A nanobody against an alphaproteobacterial ferredoxin

The target is a ferredoxin from Alphaproteobacteria: MTRLVFIEPSGNRCEIDAADGESVMQAATAKGIAGIDAECGGSCMCATCHCLVVDAVNPLPDMQSAEADTLEFTAHQMHDNSRLTCQLTVTPTMDGTVFQVIGR

The starting nanobody, numbered sequentially along its chain, is: QVQLQESGGGLVQAGGSLRLSCAASGSIFRIIIMGWYRQAPGKQRELVAAINDLGKTMYANSVKGRFTISRDNAANTVYLQMNSLKPEDTAVYYCNVIDEITPFKAVHYWGQGTQVTVSS

Modelled complex:
């Protein structure tokens, strides 16, 4: 289990225990994190799983071109620390990572 | 509820052309993306092409230069012009529409699929 932190749109901080091997989005939706939509998981084209990485102990995996293209294609505004959480697989190296939920 | 009406599939010889259409109707909030996916037997469903509400397009590498996606926003209709068809394009093609309810919530709608068969 890997500990992840989400800052919901309301400003609430939520800490969850996520199973390794699932996507960050799947872990968040399973624990009821506000503002992350499970419907994005099929293709990730909707960008509603869009979060900012506001703190990370270890670097997250590099953004692949498909993720970057989707952010540019769909997100209202892409930021330097933008990630699509449906494209991130939970690993122990993510322990303590903080995500800000921002939506499309 | 959004309903999707697909048309335009069929059987065509290699090198031929087909044009797929998909019209969305019903209780639409804001269609941000329209697109086409395909699935061949025993394979995963893959994106073929998508077009956003600003007219920007994306294509799978395997179809670039041969397929053209377009959108009629007034009719809530997406088109896929498929030229220079190859047997490898044989698949069921699914229309996909993403209707944004809020920035945090979107609903994906899928068509029933239309068969495209390219004979050699």
């Amino acid at each position: 289990m890997t500990r992840l932190v989400f800052i919901e749109p309301s400003g609430n901080r939520c800490e969850i225990d996520a199973a390794d091997g699932e996507s960050v989005m799947q872990a968040a939706t399973a624990k009821g994190i506000a503002g992350i939509d499970a419907e994005c998981g099929g293709s990730c084209m909707c960008a509603t799983c869009h979060c900012l990485v506001v703190d990370a102990v270890n670097p997250l995996p590099d953004m692949q071109s498909a993720e970057a293209d989707t952010l540019e294609f769909t997100a209202h505004q892409m930021h330097d620390n933008s990630r699509l959480t449906c494209q991130l697989t939970v690993t122990p190296t993510m322990d303590g990572t903080v995500f800000q939920v921002i939506g499309r | 509820q959004v309903q999707l009406q697909e048309s335009g599939g069929g059987l065509v010889q290699a090198g031929g052309s087909l044009r797929l259409s998909c019209a969305a109707s019903g209780s639409i909030f804001r269609i941000i993306i329209m697109g086409w996916y395909r699935q061949a037997p025993g394979k995963q469903r893959e994106l073929v092409a998508a077009i956003n509400d600003l007219g920007k397009t994306m294509y799978a590498n395997s179809v670039k230069g041969r397929f053209t996606i377009s959108r009629d926003n007034a009719a809530n209709t997406v088109y896929l012009q498929m030229n220079s068809l190859k047997p490898e394009d044989t698949a069921v093609y699914y229309c996909n529409v993403i209707d944004e309810i809020t920035p945090f919530k979107a609903v994906h709608y899928w068509g029933q699929g239309t068969q495209v068969t390219v004979s050699s």

All structures and binding outcomes described here come from computation rather than experiment.

The first variant changes the binder's isoleucine 33 to tyrosine, asparagine 52 to aspartate and lysine 105 to arginine. With these edits in place, it is predicted to fall far short of the starting sequence, which remains the parent. In the parent, Ile33 of CDR1 rests against target Met45, Phe73 and Thr74, while Asn52 of CDR2 hydrogen-bonds to the Phe73 backbone. The variant cannot be placed reliably, so crowding by tyrosine and loss of a hydrogen-bond donor are only possible causes.

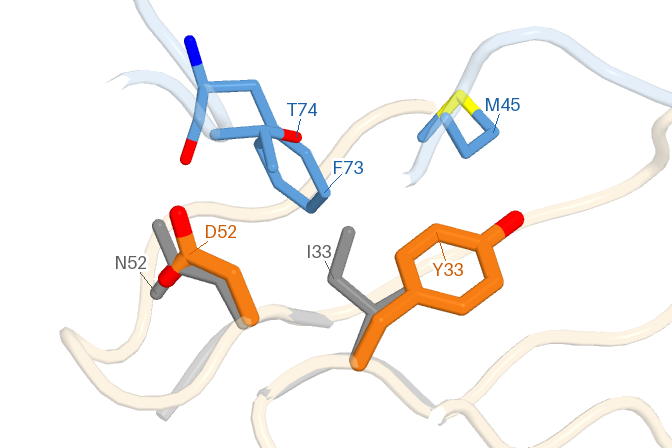
Isoleucine 33 to tyrosine and asparagine 52 to aspartate, laid onto the parent's pose, with old side chains gray, new ones orange and target Met45, Phe73 and Thr74 blue. Each close-up shows one of several predicted models, with close polar atoms joined by dashes; the discussion ignores those that don't recur across predictions.

After leucine 54 to glutamate, valine 107 to isoleucine and histidine 108 to glutamine, the binder is expected to gain affinity. Positions 54 and 107 make no lasting contact before or after, and Gln108 only grazes target Cys40 and Ser43, much as histidine does. The contacts do not explain the gain. This variant becomes the parent sequence.

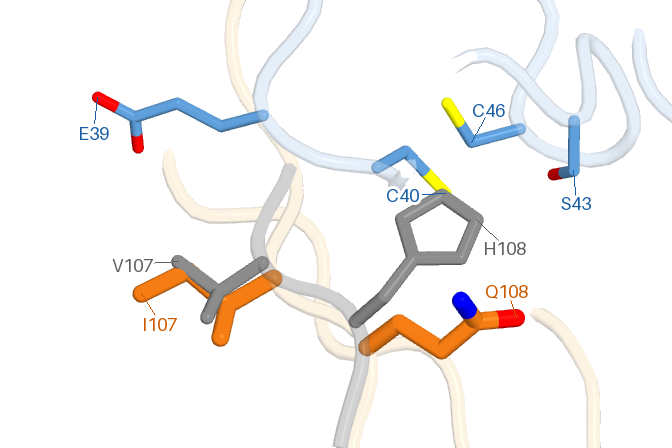
Histidine 108 to glutamine and valine 107 to isoleucine, with target Glu39, Cys40, Ser43 and Cys46.

In CDR3, proline 103 to valine, phenylalanine 104 to tyrosine and glutamine 108 to glutamate are together estimated to boost binding. Val103 keeps a backbone hydrogen bond with target Arg104, and Tyr104 covers the same patch as phenylalanine: target Pro9, Gly35, Val101, Ile102 and Gly103. Glu108 now lies against target Gly41 and Ser43 and hydrogen-bonds to the Gly42 and Ser43 backbone and the serine side chain. A carboxylate suits a loop offering amide and hydroxyl donors, which plausibly contributes. All three edits are carried forward.

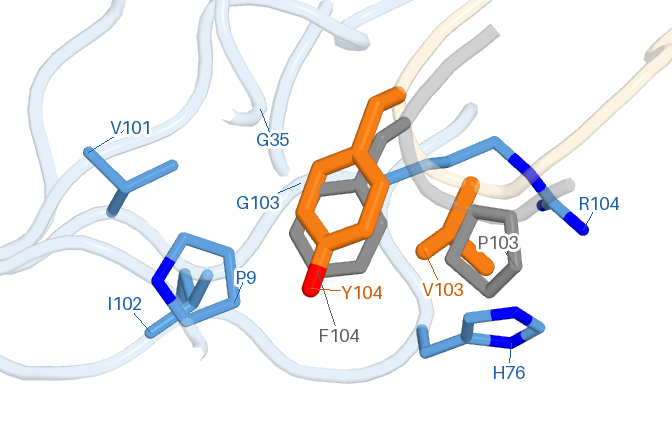
Phenylalanine 104 to tyrosine and proline 103 to valine, with target Pro9, Gly35, Ile102 and Arg104.

In the variant with isoleucine 51 to leucine, methionine 58 to phenylalanine, valine 103 to arginine and tyrosine 104 to aspartate, the binder's predicted hold is far weaker. No trustworthy arrangement of the complex emerges. Aspartate would put a charge on the largely nonpolar patch that Tyr104 covers, and a rigid ring may fit against target Phe73 less easily than the flexible Met58.

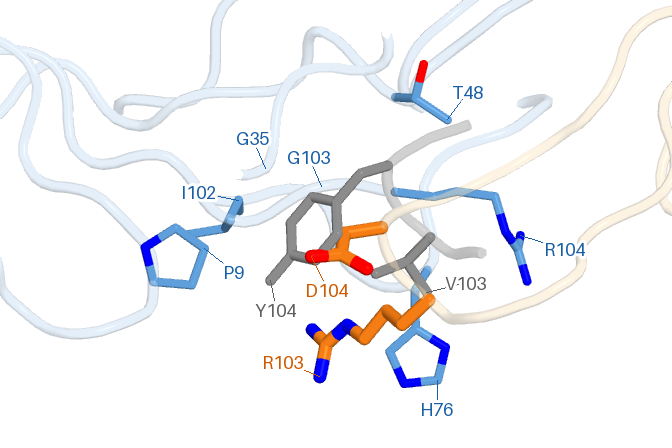
Tyrosine 104 to aspartate and valine 103 to arginine, with target Pro9, Gly35, His76 and Arg104.

With valine 103 to proline, tyrosine 104 to phenylalanine, lysine 105 to tyrosine and isoleucine 107 to valine in place, the modelled binder underperforms the parent sequence. Positions 103 and 104 keep their contacts. Lys105, however, forms a salt bridge with target Glu39 in the parent, whereas Tyr105 merely brushes target Asp37 and Thr48. Position 107 also loses a faint contact with Glu39. The missing charge pair is a reasonable suspect.

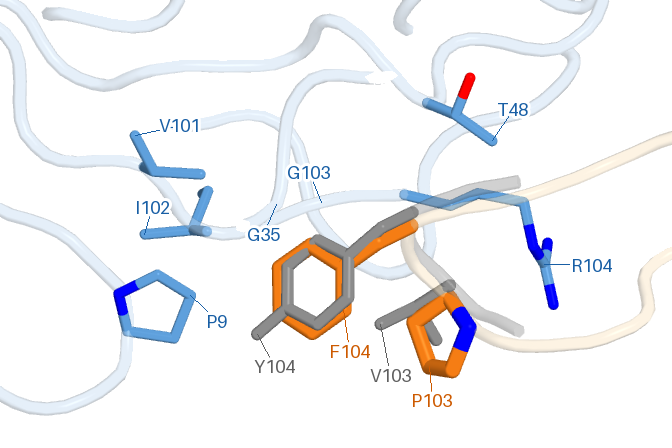
Tyrosine 104 to phenylalanine and valine 103 to proline, with target Pro9, Gly35, Val101 and Arg104.

After arginine 30 to glutamate, isoleucine 32 to aspartate, asparagine 52 to leucine and tyrosine 104 to serine, the binder shows a large computed loss in affinity. The CDR1 edits remove a like charge near target Arg104 and add a salt bridge to it. But Leu52 cannot hydrogen-bond to the target's Phe73 backbone, and Ser104 reaches only Gly35 of the tyrosine's patch. Better charge matching apparently fails to cover these losses.

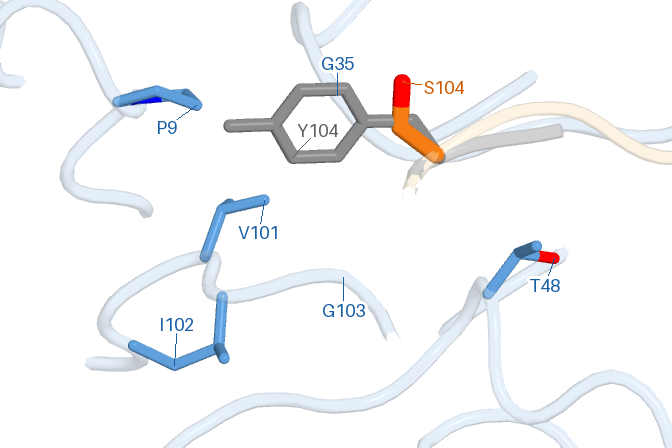
Tyrosine 104 to serine, with target Pro9, Gly35, Val101, Ile102 and Gly103.

Changing lysine 56 to phenylalanine, valine 103 to arginine and tyrosine 104 to isoleucine is estimated to diminish binding greatly. Arg103 adds a hydrogen bond to target His76, yet Ile104 retains only target Gly35, and Phe56 scarcely meets the target Phe73 against which lysine lies. Hydrophobic character alone seems insufficient at 104, where a branched chain lacks the reach of a ring.

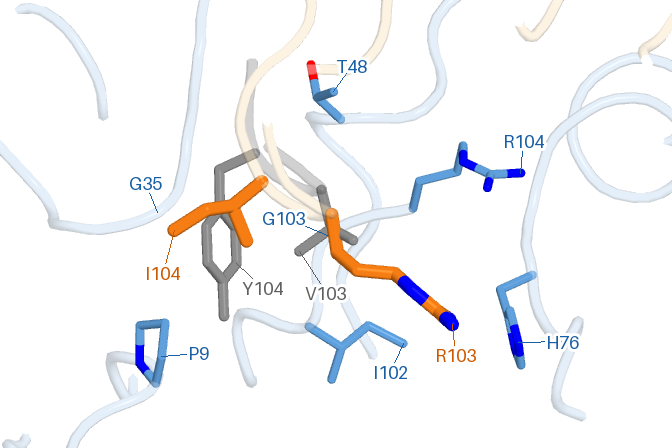
Tyrosine 104 to isoleucine and valine 103 to arginine, with target Pro9, Gly35, His76 and Arg104.

In the variant with isoleucine 32 to valine, valine 103 to threonine and alanine 106 to leucine, the modelled hold on the target is weaker. Positions 32 and 103 still engage target Arg104, and Leu106 presses on target Thr48 and Arg104, where alanine makes only light contacts. Meanwhile binder Ile98 loses target Cys46, and Tyr104 loses target Val101. Added bulk at 106 may be displacing its neighbours.

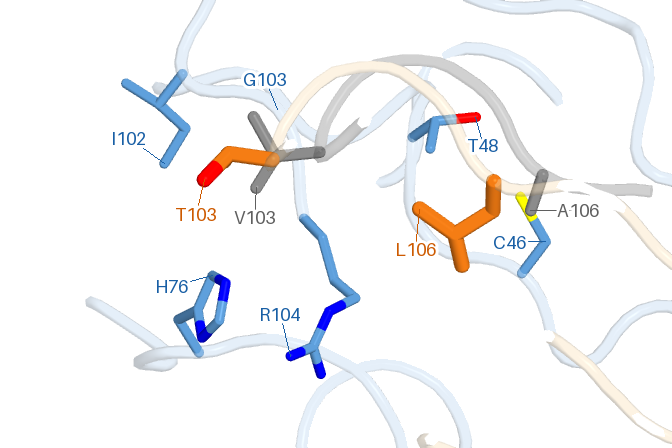
Valine 103 to threonine and alanine 106 to leucine, with target Cys46, Thr48, Gly103 and Arg104.

With isoleucine 51 to methionine, methionine 58 to leucine and glutamate 100 to tryptophan in place, the binder is predicted to trail the parent sequence by a wide margin. Contacts at 51 and 58 are unchanged. Trp100 meets target Cys46, Thr74 and Arg104 and hydrogen-bonds to the Cys46 backbone, but gives up the glutamate's salt bridge with Arg104. That charge pair is probably worth more than the added surface.

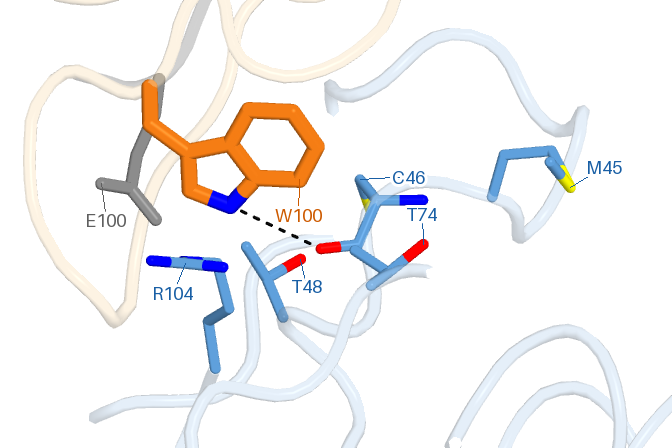
Glutamate 100 to tryptophan, with target Cys46, Thr74 and Arg104.

After asparagine 96 to glycine, lysine 105 to arginine and alanine 106 to tryptophan, affinity is expected to drop steeply. Trp106 spreads over target Met45 through Thr48, Thr74 and Arg104, while binder Ile98 loses Met45 and Cys46. Arg105 also fails to keep the salt bridge with target Glu39. As with leucine, a larger residue at 106 seems to win contacts at the expense of Ile98, and glycine may additionally loosen the base of the loop.

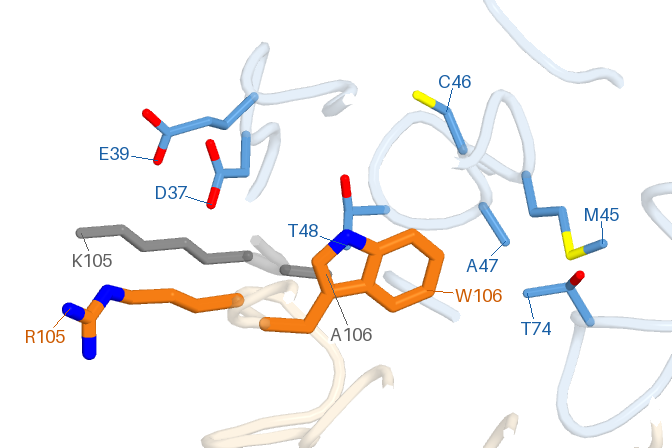
Alanine 106 to tryptophan and lysine 105 to arginine, with target Glu39, Met45, Cys46 and Thr48.

Changing alanine 50 to proline, asparagine 52 to serine, asparagine 96 to glycine and tyrosine 104 to histidine is estimated to cut binding sharply. Pro50 and Ser52 still touch target Phe73, but the hydrogen bond to its backbone disappears. His104 bonds to the target's Gly35 backbone and keeps Ile102, while losing Pro9, Val101 and Gly103. The smaller, more polar ring may cover this patch too poorly, and proline may strain the binder's backbone.

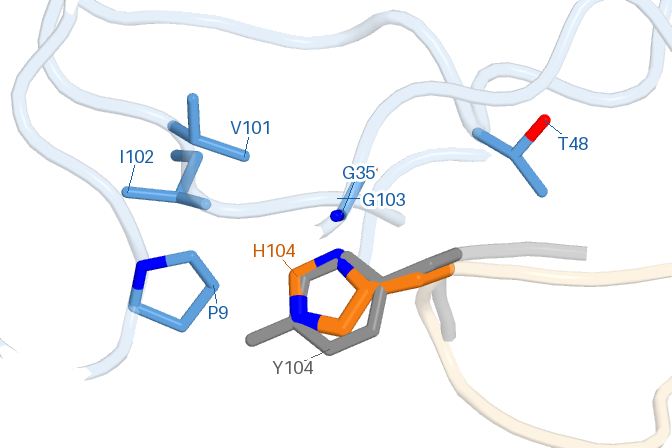
Tyrosine 104 to histidine, with target Pro9, Gly35, Val101 and Ile102.

In the variant with isoleucine 33 to threonine, lysine 56 to proline, isoleucine 98 to tryptophan and glutamate 100 to tyrosine, the computed hold is much weaker. The parent's isoleucines both contact target Met45, its Lys56 lies along target Phe73, and its Glu100 pairs with target Arg104. All are altered at once, and without a dependable structure the loss cannot be apportioned.

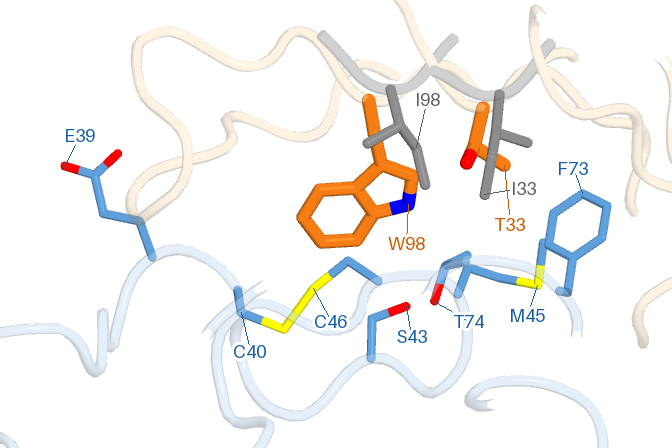
Isoleucine 98 to tryptophan and isoleucine 33 to threonine, with target Met45, Cys46, Phe73 and Thr74.

With lysine 56 to asparagine, isoleucine 98 to leucine and valine 103 to leucine in place, the binder is predicted to underperform the parent sequence. Leu103 preserves the backbone bond to target Arg104. Leu98 keeps target Cys46 but loses Met45, and the shorter Asn56 hardly reaches target Phe73. Branching at 98 and length at 56 may therefore both matter.

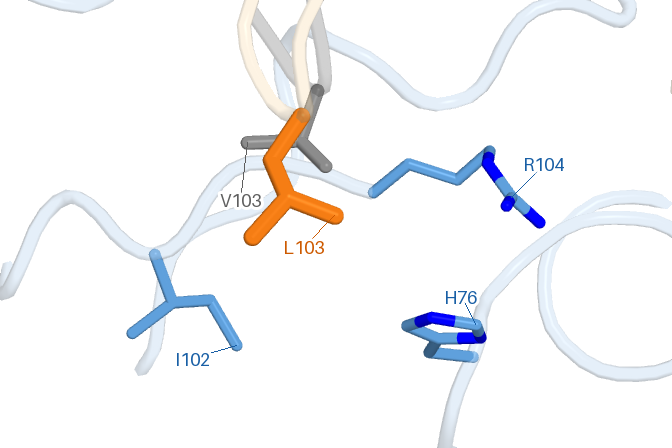
Valine 103 to leucine, with target His76, Ile102 and Arg104.

After arginine 30 to asparagine, aspartate 53 to glutamate, glutamate 54 to arginine and threonine 57 to leucine, the binder shows a computed gain in affinity. Asn30 removes a positive charge near target Arg104, and Glu53, one methylene longer than aspartate, forms a salt bridge with it. Arg54 adds a hydrogen bond to the target's Phe73 backbone, although it brings its own like charge near Arg104. Position 57 stays marginal, while framework Tyr37 and Trp110 settle against target Ser43. The new polar bonds plausibly contribute, and this variant becomes the parent sequence.

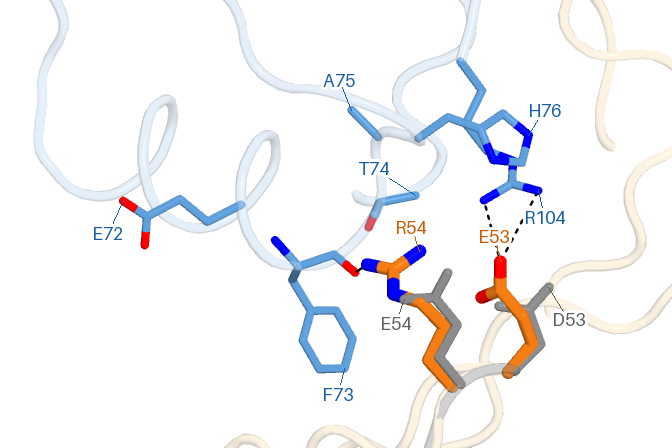
Glutamate 54 to arginine and aspartate 53 to glutamate, with target Glu72, Phe73 and Arg104.

Changing asparagine 52 to tryptophan, lysine 56 to arginine, isoleucine 98 to leucine and glutamate 100 to asparagine is estimated to weaken binding severely. The variant's position on the target is uncertain. Neutral Asn100 could not keep the salt bridge to target Arg104, and tryptophan may be too large where Asn52 bonds to the target's Phe73 backbone.

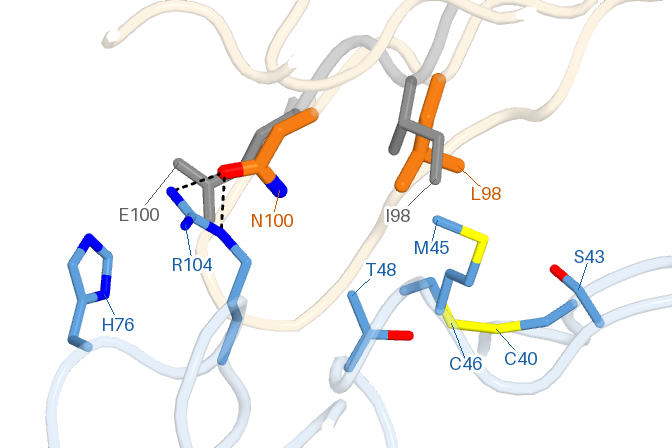
Isoleucine 98 to leucine and glutamate 100 to asparagine, with target Cys40, Met45, Cys46 and Arg104.

In the variant with isoleucine 33 to valine, tyrosine 104 to leucine and isoleucine 107 to valine, the predicted hold is far weaker. Val33 no longer reaches target Thr74, Leu104 keeps target Pro9 and Gly35 but loses Val101 through Gly103, and Val107 gives up a glancing contact with target Cys40. Each side chain shrinks, suggesting a cumulative loss of close packing.

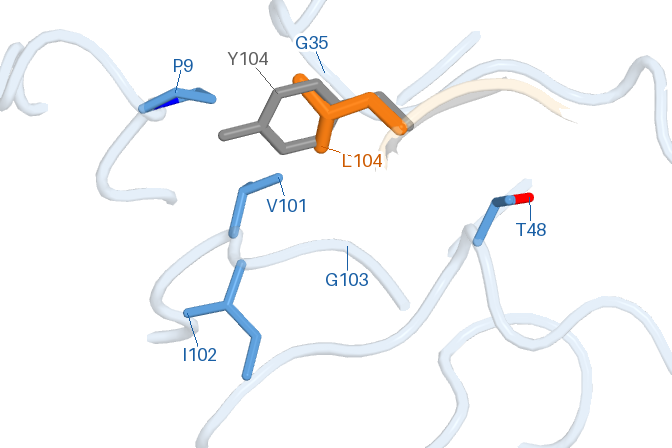
Tyrosine 104 to leucine, with target Pro9, Gly35, Val101, Ile102 and Gly103.

With lysine 56 to isoleucine, leucine 57 to tyrosine and valine 103 to glutamine in place, the modelled binder falls behind the parent sequence. Contacts from 56 and 57 to target Phe73 persist, and Gln103 adds a hydrogen bond to the target's Ile102 backbone. Binder Arg54 gains one to the backbone of target Glu72 and no longer sits close to Arg104. These seemingly favorable contacts leave the loss unexplained.

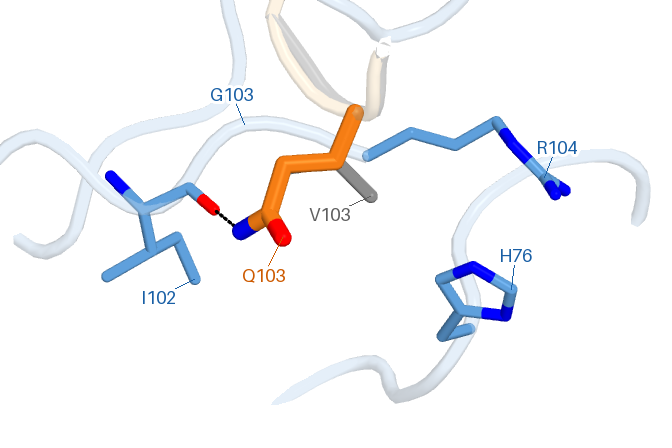
Valine 103 to glutamine, with target His76, Ile102, Gly103 and Arg104.

The best design carries Asn30, Glu53, Arg54, Leu57, Val103, Tyr104, Ile107 and Glu108. It has a confidently modelled interface and is predicted to bind far better than the starting nanobody.

Its sequence is: QVQLQESGGGLVQAGGSLRLSCAASGSIFNIIIMGWYRQAPGKQRELVAAINERGKLMYANSVKGRFTISRDNAANTVYLQMNSLKPEDTAVYYCNVIDEITVYKAIEYWGQGTQVTVSS

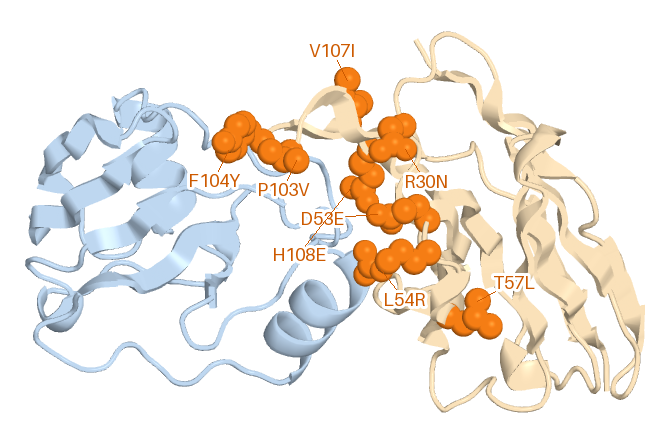
The final complex, with the target pale blue, the binder pale orange and side chains that differ from the start as orange spheres.

Because every variant combines several edits, preferences at single positions are inferences. The predictions favor a broad aromatic ring, tyrosine or phenylalanine, at binder position 104, spanning target Pro9, Gly35 and Val101 through Gly103. They favor isoleucines at 33 and 98 around target Met45, with Ala50, Lys56 and Met58 surrounding target Phe73, and Asn52 and Arg54 bonding to its backbone. Glutamates suit 53 and 100, which pair with target Arg104, and 108, which bonds to the target loop from Cys40 to Ser43. Position 103 contributes mainly through its backbone.

The same predictions argue against smaller or nonaromatic residues at 104, bulk at 106, replacing either of those isoleucines, and giving up the hydrogen bond at 52 or the charge at 100. On this target they favor adding well-placed polar bonds while leaving the existing packing intact.